A tryptophan on a loop of HmuV, the hemin import ATP-binding protein, marks the site addressed by this 68-residue minibinder. Leucines, threonines and arginines fill out much of the surrounding surface.

Target sequence: MTLLSVDSLSVRLRTRPVLSDVSFSVGPRECVGLIGPNGAGKTTLLRAILGLVPHSGHSSLAALPPRDRGRAAAWMPQARDIAWPVSVETLVALGRTPHLSGLQGISAADRAHVDAALDTMGLDALRHRTATRLSGGEQAMVLIARALAQDTPLLMADEPIAGLDPANQISTMEVFAGLAKEGRAVIVSIHDLGLAARHCTRLILLGDGGIAADGPPDAVLTPDNLARIFHVSAHYAHTPQGPVFQPLEVTR

Starting binder: MKEEIIEKLIEDFMDYVEEKGLKLDPDQLLLIFVRYAYIWFDEKGINMNFLDMYELEEKLEEYVKEHQ

Computed backbone of the complex, before any changes:
Amino acid sequence: MTLLSVDSLSVRLRTRPVLSDVSFSVGPRECVGLIGPNGAGKTTLLRAILGLVPHSGHSSLAALPPRDRGRAAAWMPQARDIAWPVSVETLVALGRTPHLSGLQGISAADRAHVDAALDTMGLDALRHRTATRLSGGEQAMVLIARALAQDTPLLMADEPIAGLDPANQISTMEVFAGLAKEGRAVIVSIHDLGLAARHCTRLILLGDGGIAADGPPDAVLTPDNLARIFHVSAHYAHTPQGPVFQPLEVTR
Amino acid sequence: MKEEIIEKLIEDFMDYVEEKGLKLDPDQLLLIFVRYAYIWFDEKGINMNFLDMYELEEKLEEYVKEHQ
Repeated sequence: MTLLSVDSLSVRLRTRPVLSDVSFSVGPRECVGLIGPNGAGKTTLLRAILGLVPHSGHSSLAALPPRDRGRAAAWMPQARDIAWPVSVETLVALGRTPHLSGLQGISAADRAHVDAALDTMGLDALRHRTATRLSGGEQAMVLIARALAQDTPLLMADEPIAGLDPANQISTMEVFAGLAKEGRAVIVSIHDLGLAARHCTRLILLGDGGIAADGPPDAVLTPDNLARIFHVSAHYAHTPQGPVFQPLEVTR
Repeated sequence: MKEEIIEKLIEDFMDYVEEKGLKLDPDQLLLIFVRYAYIWFDEKGINMNFLDMYELEEKLEEYVKEHQ
């Protein structure tokens, strides 16, 4: 079963080509790490897939009517400051919007999803706290919980762990990997190649205006790809505790 | 053009709030606005998904600050 199909997708920003001829599909139980250097088009790809950026080619999500799209995929954009002086639980409840009928209040089922999302992200003690009083890292966790509350077959996130401390980075990636183990799909853009290798079932490497590699972490994080696309060498080894990845030197 | 659509949405929403005599605290205001916007775009056939709600939330915040 396919949750996302992308066929010959190309994107230009004004006159500059960003992505050319991108094709791939994502099924259930996949935790896909979208990797590549800054400017490779990761954010642009995710937004084009959702129909938020003009593109040529096909995205199965962008082809859905708007009301169906919000039930098919949850989207967490790159973190930003929360300026509204509203409670954490209110922000998380915004994730239920695609499931509401009319201007009705939040149902018991909606509240259960909000409660579960707060619990999953460890935010229950903060649920009544005004979001503007939270740290940037806490605000990021609230936005992840909002996406979880949407309860969709696919979750797409743009750099969701950027700026988090190591414990929250690991626990967040474990949440995403857990969603995949439960039968959902996740696409997450990520800069930390070690965390990508440890938690993702698949990596898609963007480079040279398109997909440079697509497969299991071992097939993608090769010395050749690291040198060609990231311009680095790295230590990449498998241990009893899982893969360990460390960038070492800039290559020319 | 997108800006003009968002401005019309907010004007329509605030007219709705006034017409219904709603007394909304900040949490209620944001919750009801996001629901209203979702329905408003769907009824007009405007191709907008849940992602654009972040931009709409920012615009409503600006409006509220200007009218306080």

All structures here are modelled, and all binding effects are computed from them rather than measured. Each design changes the parent, meaning the best binder so far, and its changes carry forward only if it becomes the new parent.

## Design 1: V34N

Val34, on the binder's second helix, rests against target Leu94 and Thr97. V34N is a predicted improvement and becomes the parent. Asparagine keeps both contacts and adds a hydrogen bond to Thr97, so a small polar side chain probably suits this partly polar spot.

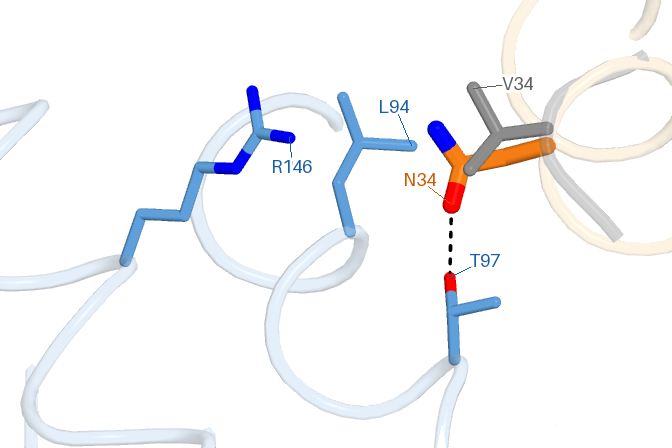
V34N, with the old side chain gray, the new one orange, and target Leu94, Thr97 and Arg146 blue. In every panel, a dashed line is a polar contact in that particular model; some don't hold up in repeat predictions, and the text doesn't count them.

## Design 2: R35K, Y36R, E58D

Binder Arg35 lies along the target loop from Leu100 to Gly105, bonding to its backbone, while Tyr36 and Glu58 graze target Leu103 and Arg80, respectively. By the model's reckoning, this variant binds about as well as the parent. Lys35 also bonds to the loop backbone, Arg36 finds no steady partner, and Asp58 forms a salt bridge with Arg80. Conserving the charges at 35 and 58 may explain the tolerance.

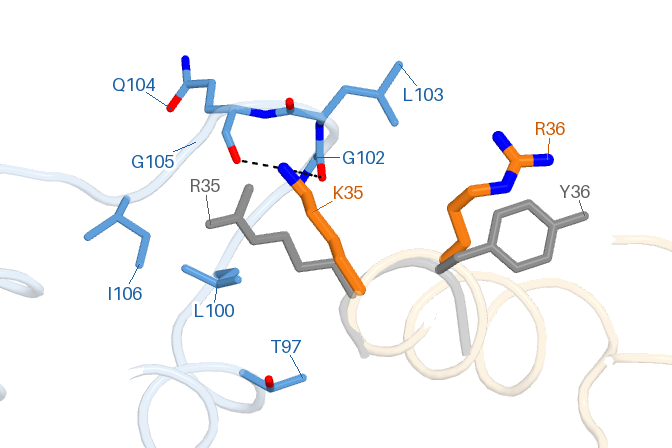
R35K and Y36R beside target Leu100, Gly102, Leu103 and Gln104.

## Design 3: D27F

On the second helix, Asp27 touches target Val86 and hydrogen-bonds to Ser87 and Thr90. Per the model, D27F probably lowers affinity sharply. No reliable pose emerges, but phenylalanine's side chain cannot make those hydrogen bonds, which is a likely cause.

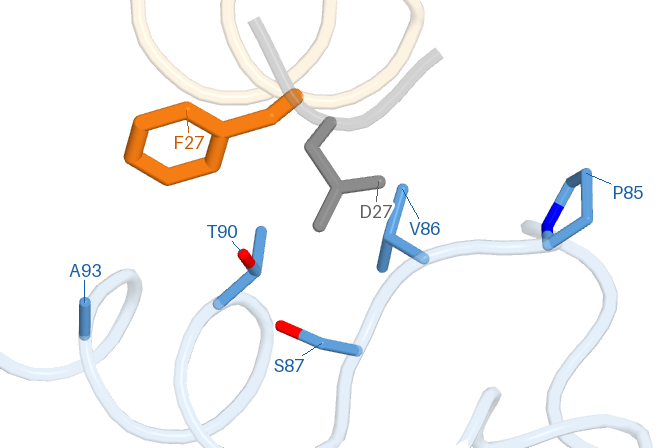
D27F near target Val86, Ser87 and Thr90.

## Design 4: I32Y, E57Q, L60R

Binder Ile32 brushes target Leu103. On the third helix, Glu57 pairs with target Arg146, and Leu60 leans on target Trp84. Together, the changes push predicted binding downward. Tyr32 meets Leu103 and Gln57 meets Trp84, but the salt bridge disappears and Arg60 has no stable contact. Either loss could be responsible.

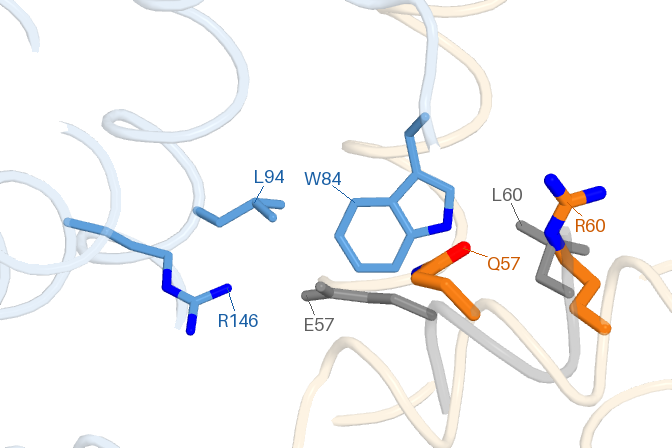
E57Q and L60R with target Trp84, Leu94 and Arg146.

## Design 5: Y16I, L31W, R35T

Binder Tyr16 touches target Leu103, Leu31 covers target Thr90 and Leu94, and Arg35 bonds to the backbone of target Gln104. The changes leave a binder predicted to be weaker. Trp31 reaches target Ala93, Leu94 and Leu100, but Ile16 loses contact and Thr35 only skims the loop. The shorter side chains may lack the reach, though no change is tested alone.

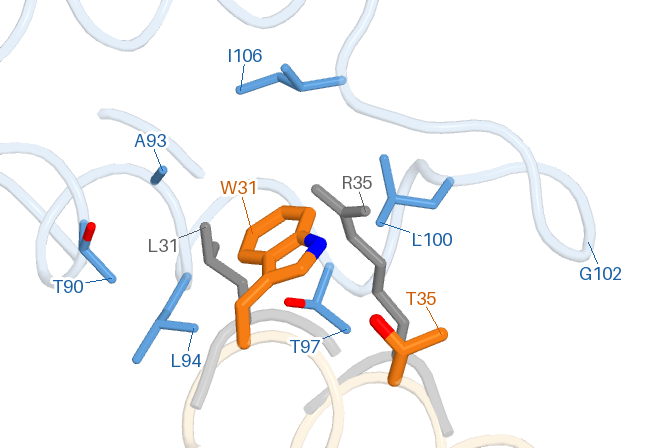
R35T and L31W among target Ala93, Leu94, Thr97 and Leu100.

## Design 6: E57I

This change replaces only Glu57, the binder's partner for target Arg146. With E57I in place, the modelled binder appears to underperform the parent. Isoleucine settles against target Trp84, but that nonpolar contact seems a poor trade for a salt bridge.

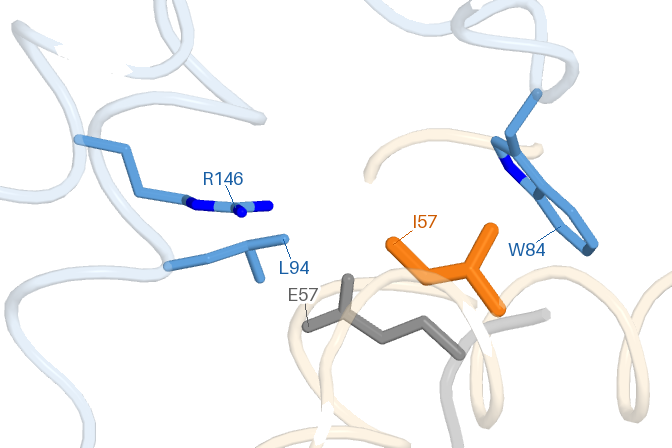
E57I near target Trp84, Leu94 and Arg146.

## Design 7: D42Q

Asp42, on the second helix, makes glancing contact with target Arg67. D42Q registers essentially no predicted difference from the parent. Glutamine lies against Arg67 while binder Tyr38 loses its contact with that arginine, so the effects may cancel.

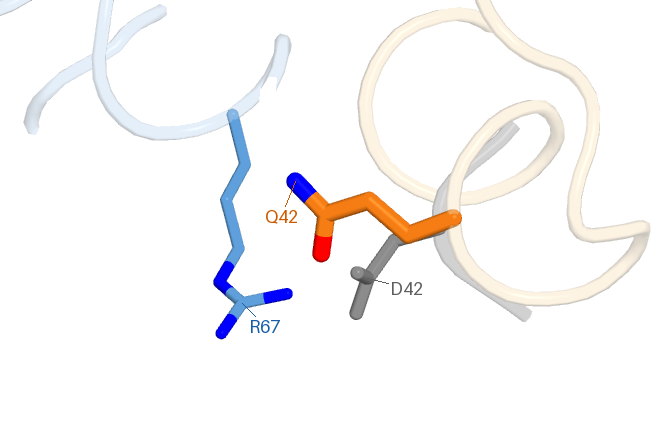
D42Q beside target Arg67.

## Design 8: Y54E

Tyr54, on the third helix, nestles among target Pro77, Arg80 and Arg146. The model reckons the Y54E variant a weaker binder than the parent. Glutamate hardly reaches the two arginines or target Leu143, suggesting that complementary charge cannot replace the ring's broad packing.

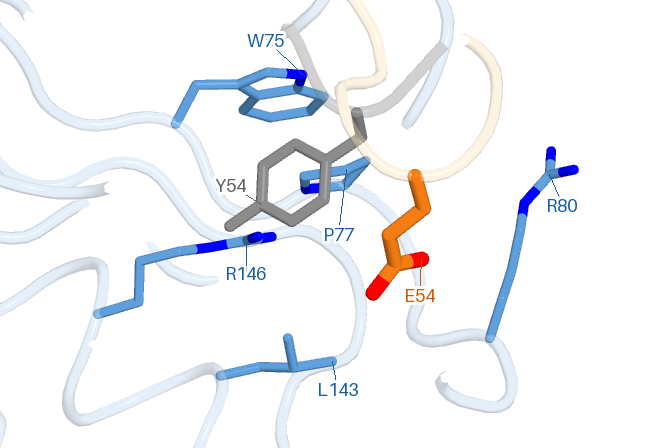
Y54E among target Pro77, Arg80, Leu143 and Arg146.

## Design 9: F50K

Phe50, in the loop before the binder's third helix, has no consistent target contact in this parent. According to the model, F50K probably leaves affinity about the same. Lys50 bonds to target Gly51 backbone to backbone, an interaction that should depend little on the side chain.

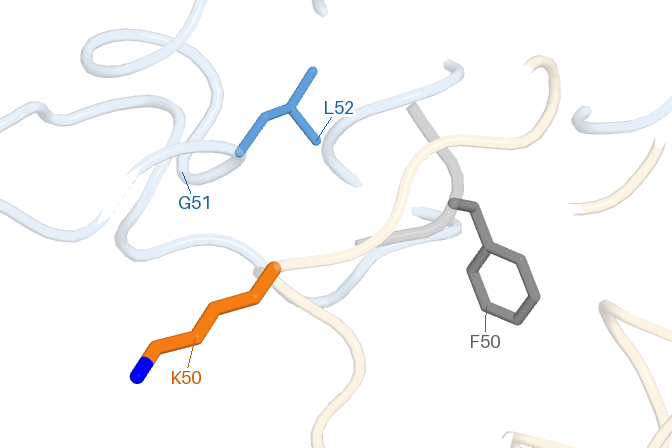
F50K near target Gly51 and Leu52, with the old binder laid onto the new pose.

## Design 10: I32V

Ile32, on the second helix, only just reaches target Leu103. I32V moves predicted binding essentially nowhere. Valine makes the same marginal contact, so the missing carbon probably contributes little to the interface.

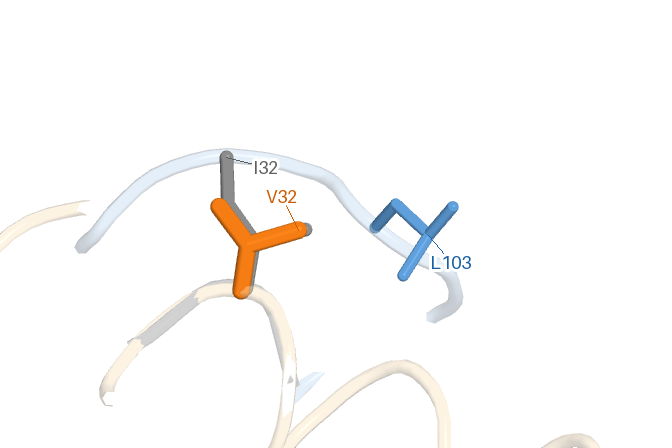
I32V beside target Leu103.

## Design 11: E61Y

Glu61, on the third helix, lies against target Trp84. E61Y makes the binder far stronger in the prediction, and this design becomes the parent. Tyrosine covers both Ala83 and Trp84 of the target. Its flat ring plausibly matches the tryptophan's surface better than a flexible, charged side chain does.

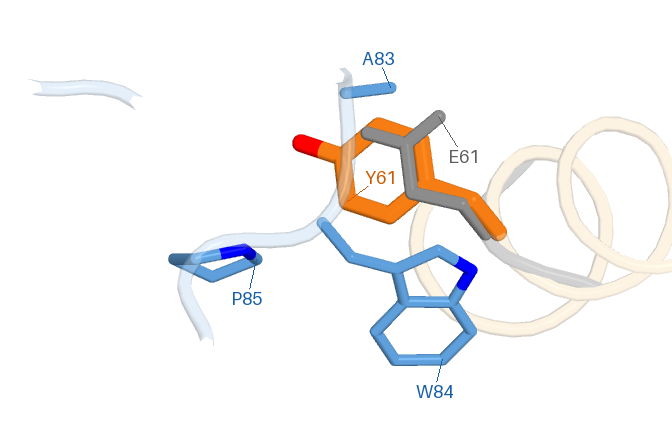
E61Y with target Ala83, Trp84 and Pro85.

## Design 12: L60W

The neighboring binder residue, Leu60, also touches target Trp84. With L60W, the binder is expected to fall short of the parent. The new tryptophan holds no steady contact, and binder Pro26 and Leu29 lose Trp84 too. The larger ring may not fit the space that leucine fills.

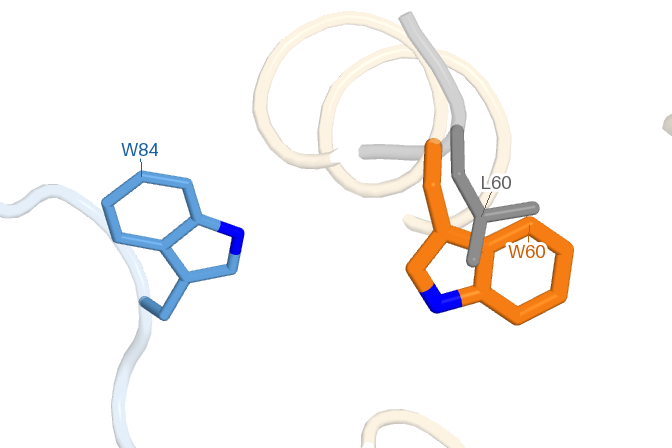
L60W beside target Trp84.

## Design 13: L30A, R35H, L60F

Binder Leu30 spans target Trp84, Val86 and Leu94, Arg35 bonds to the target backbone at Leu103 and Gln104, and Leu60 flanks Trp84. The computed result is a step back from the parent. Ala30 retains only Trp84, His35 touches the loop without hydrogen bonds, and Phe60 still meets Trp84. Thinner packing and lost bonds could both contribute.

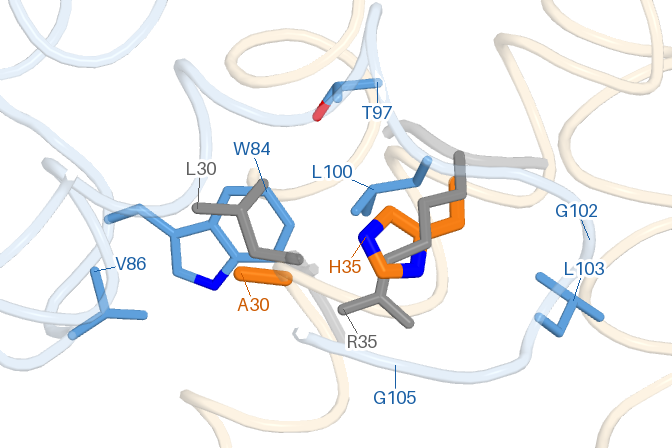
R35H and L30A with target Trp84, Val86, Leu100 and Leu103.

## Design 14: D27Y

Binder Asp27 still hydrogen-bonds to target Ser87 and Thr90. By the model's estimate, the D27Y variant is a far weaker binder than the parent. Tyrosine merely rests on Thr90. As with phenylalanine, a bulky ring seems unable to replace the compact carboxylate's hydrogen bonds.

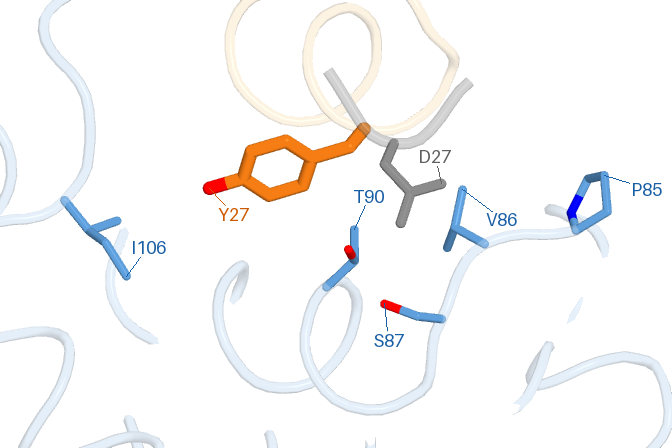
D27Y near target Val86, Ser87 and Thr90.

## Design 15: E57Y

In this parent, binder Glu57 pairs with target Arg146 and bonds through its own backbone to target Trp84. Per the model, E57Y probably reduces affinity. Tyrosine contacts target Trp84 and Leu94, but the pose shifts and binder Pro26, Leu29 and Leu30 leave Trp84. The ring apparently costs both the charge pair and nearby packing.

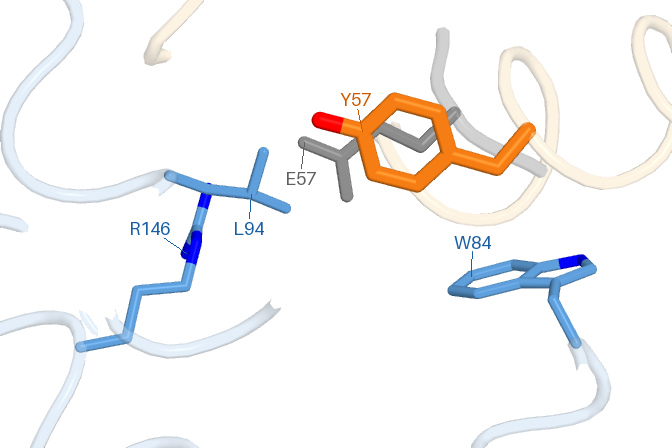
E57Y among target Trp84, Leu94 and Arg146.

## Design 16: E57K

This change reverses the charge of binder Glu57, opposite target Arg146. E57K drives predicted binding steeply downward. Lysine puts a positive charge near the arginine, and repulsion probably explains why it fares worse than the uncharged replacements.

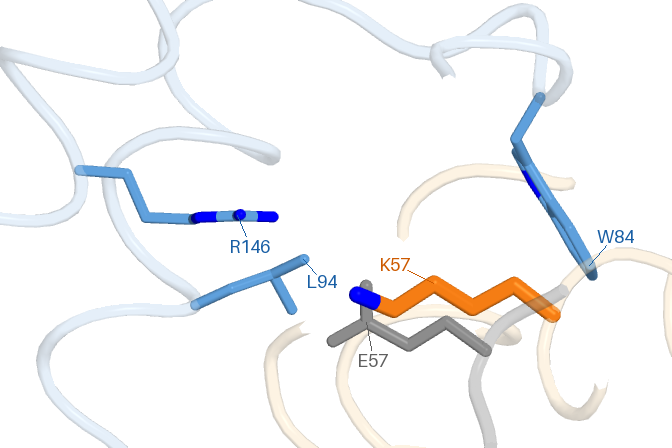
E57K with target Trp84, Leu94 and Arg146.

## Design 17: I32L, F50K, E58D

Binder Ile32 grazes target Leu103, Phe50 shares a backbone hydrogen bond with target Gly51, and Glu58 pairs with target Arg80. The combination yields a stronger predicted binder, which becomes the parent. Leu32 sits more fully against Leu103, Lys50 skims target Gly51 and Leu52, and Asp58 keeps the salt bridge. Binder Asn49 also gains contacts with target Leu64 and Pro66. The added packing may help, but no single change can take the credit.

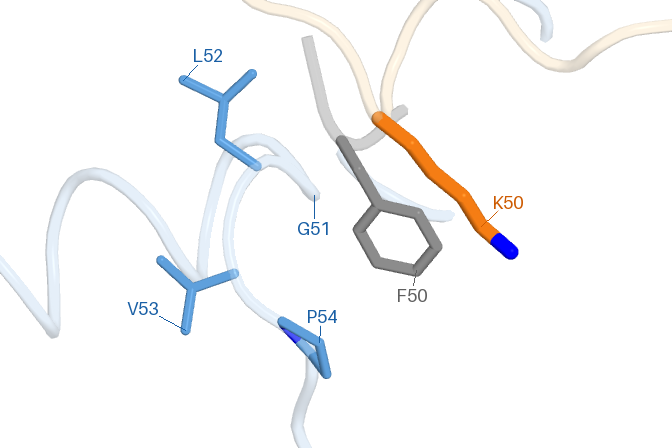
F50K beside target Gly51, Leu52, Val53 and Pro54.

## Design 18: Y54D

Binder Tyr54 now lies against target Trp75, Pro77 and Arg146 and bonds to the Trp75 backbone. With Y54D in place, the modelled binder appears to trail the parent by a wide margin. Aspartate forms a salt bridge with Arg146 but gives up the rest, again suggesting that the ring matters more than charge here.

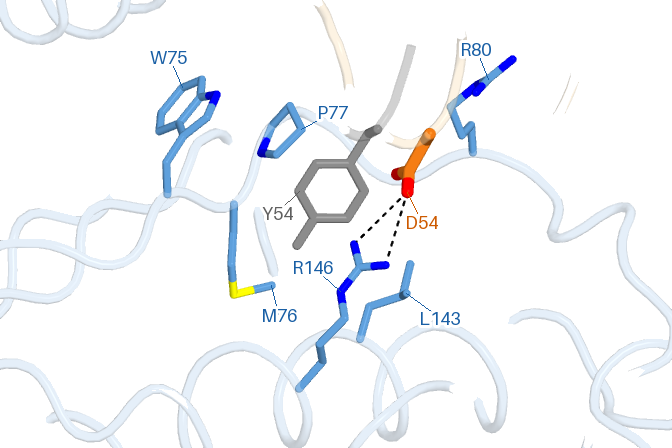
Y54D among target Trp75, Pro77 and Arg146.

## What the predictions favor

The best binder overall is design 17, which carries I32L, V34N, F50K, E58D and E61Y. It has a confidently modelled interface and is predicted to bind far better than the start.

Final binder: MKEEIIEKLIEDFMDYVEEKGLKLDPDQLLLLFNRYAYIWFDEKGINMNKLDMYELEDKLYEYVKEHQ

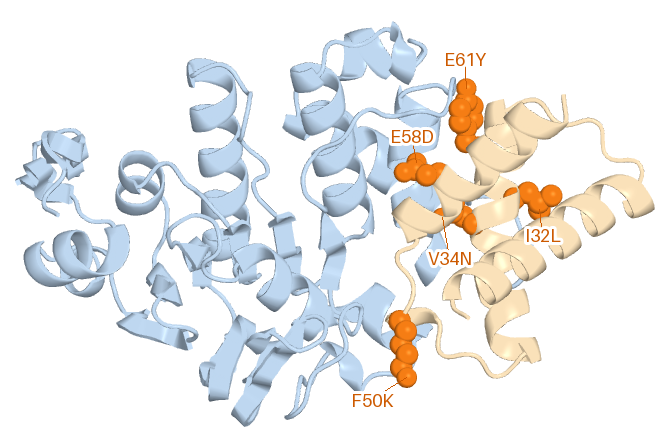
The whole final complex, with the target pale blue, the binder pale orange, and side chains that differ from the start as orange spheres.

The predictions favor surrounding target Trp84 with a tyrosine at binder position 61 and leucines at 30 and 60, although Leu30 is changed only in combination. They also favor binder Asp27 for hydrogen bonds to target Ser87 and Thr90, Glu57 opposite target Arg146, and Tyr54 against target Trp75 and Pro77. Asparagine is preferred to valine at 34, though its hydrogen bond comes and goes between models. A long, positive side chain seems to suit position 35, while 32, 42, 50 and 58 allow some variation.

The changes to avoid, by these predictions, are aromatic rings at 27, acids at 54, extra bulk at 60, and loss of the negative charge at 57, above all its reversal.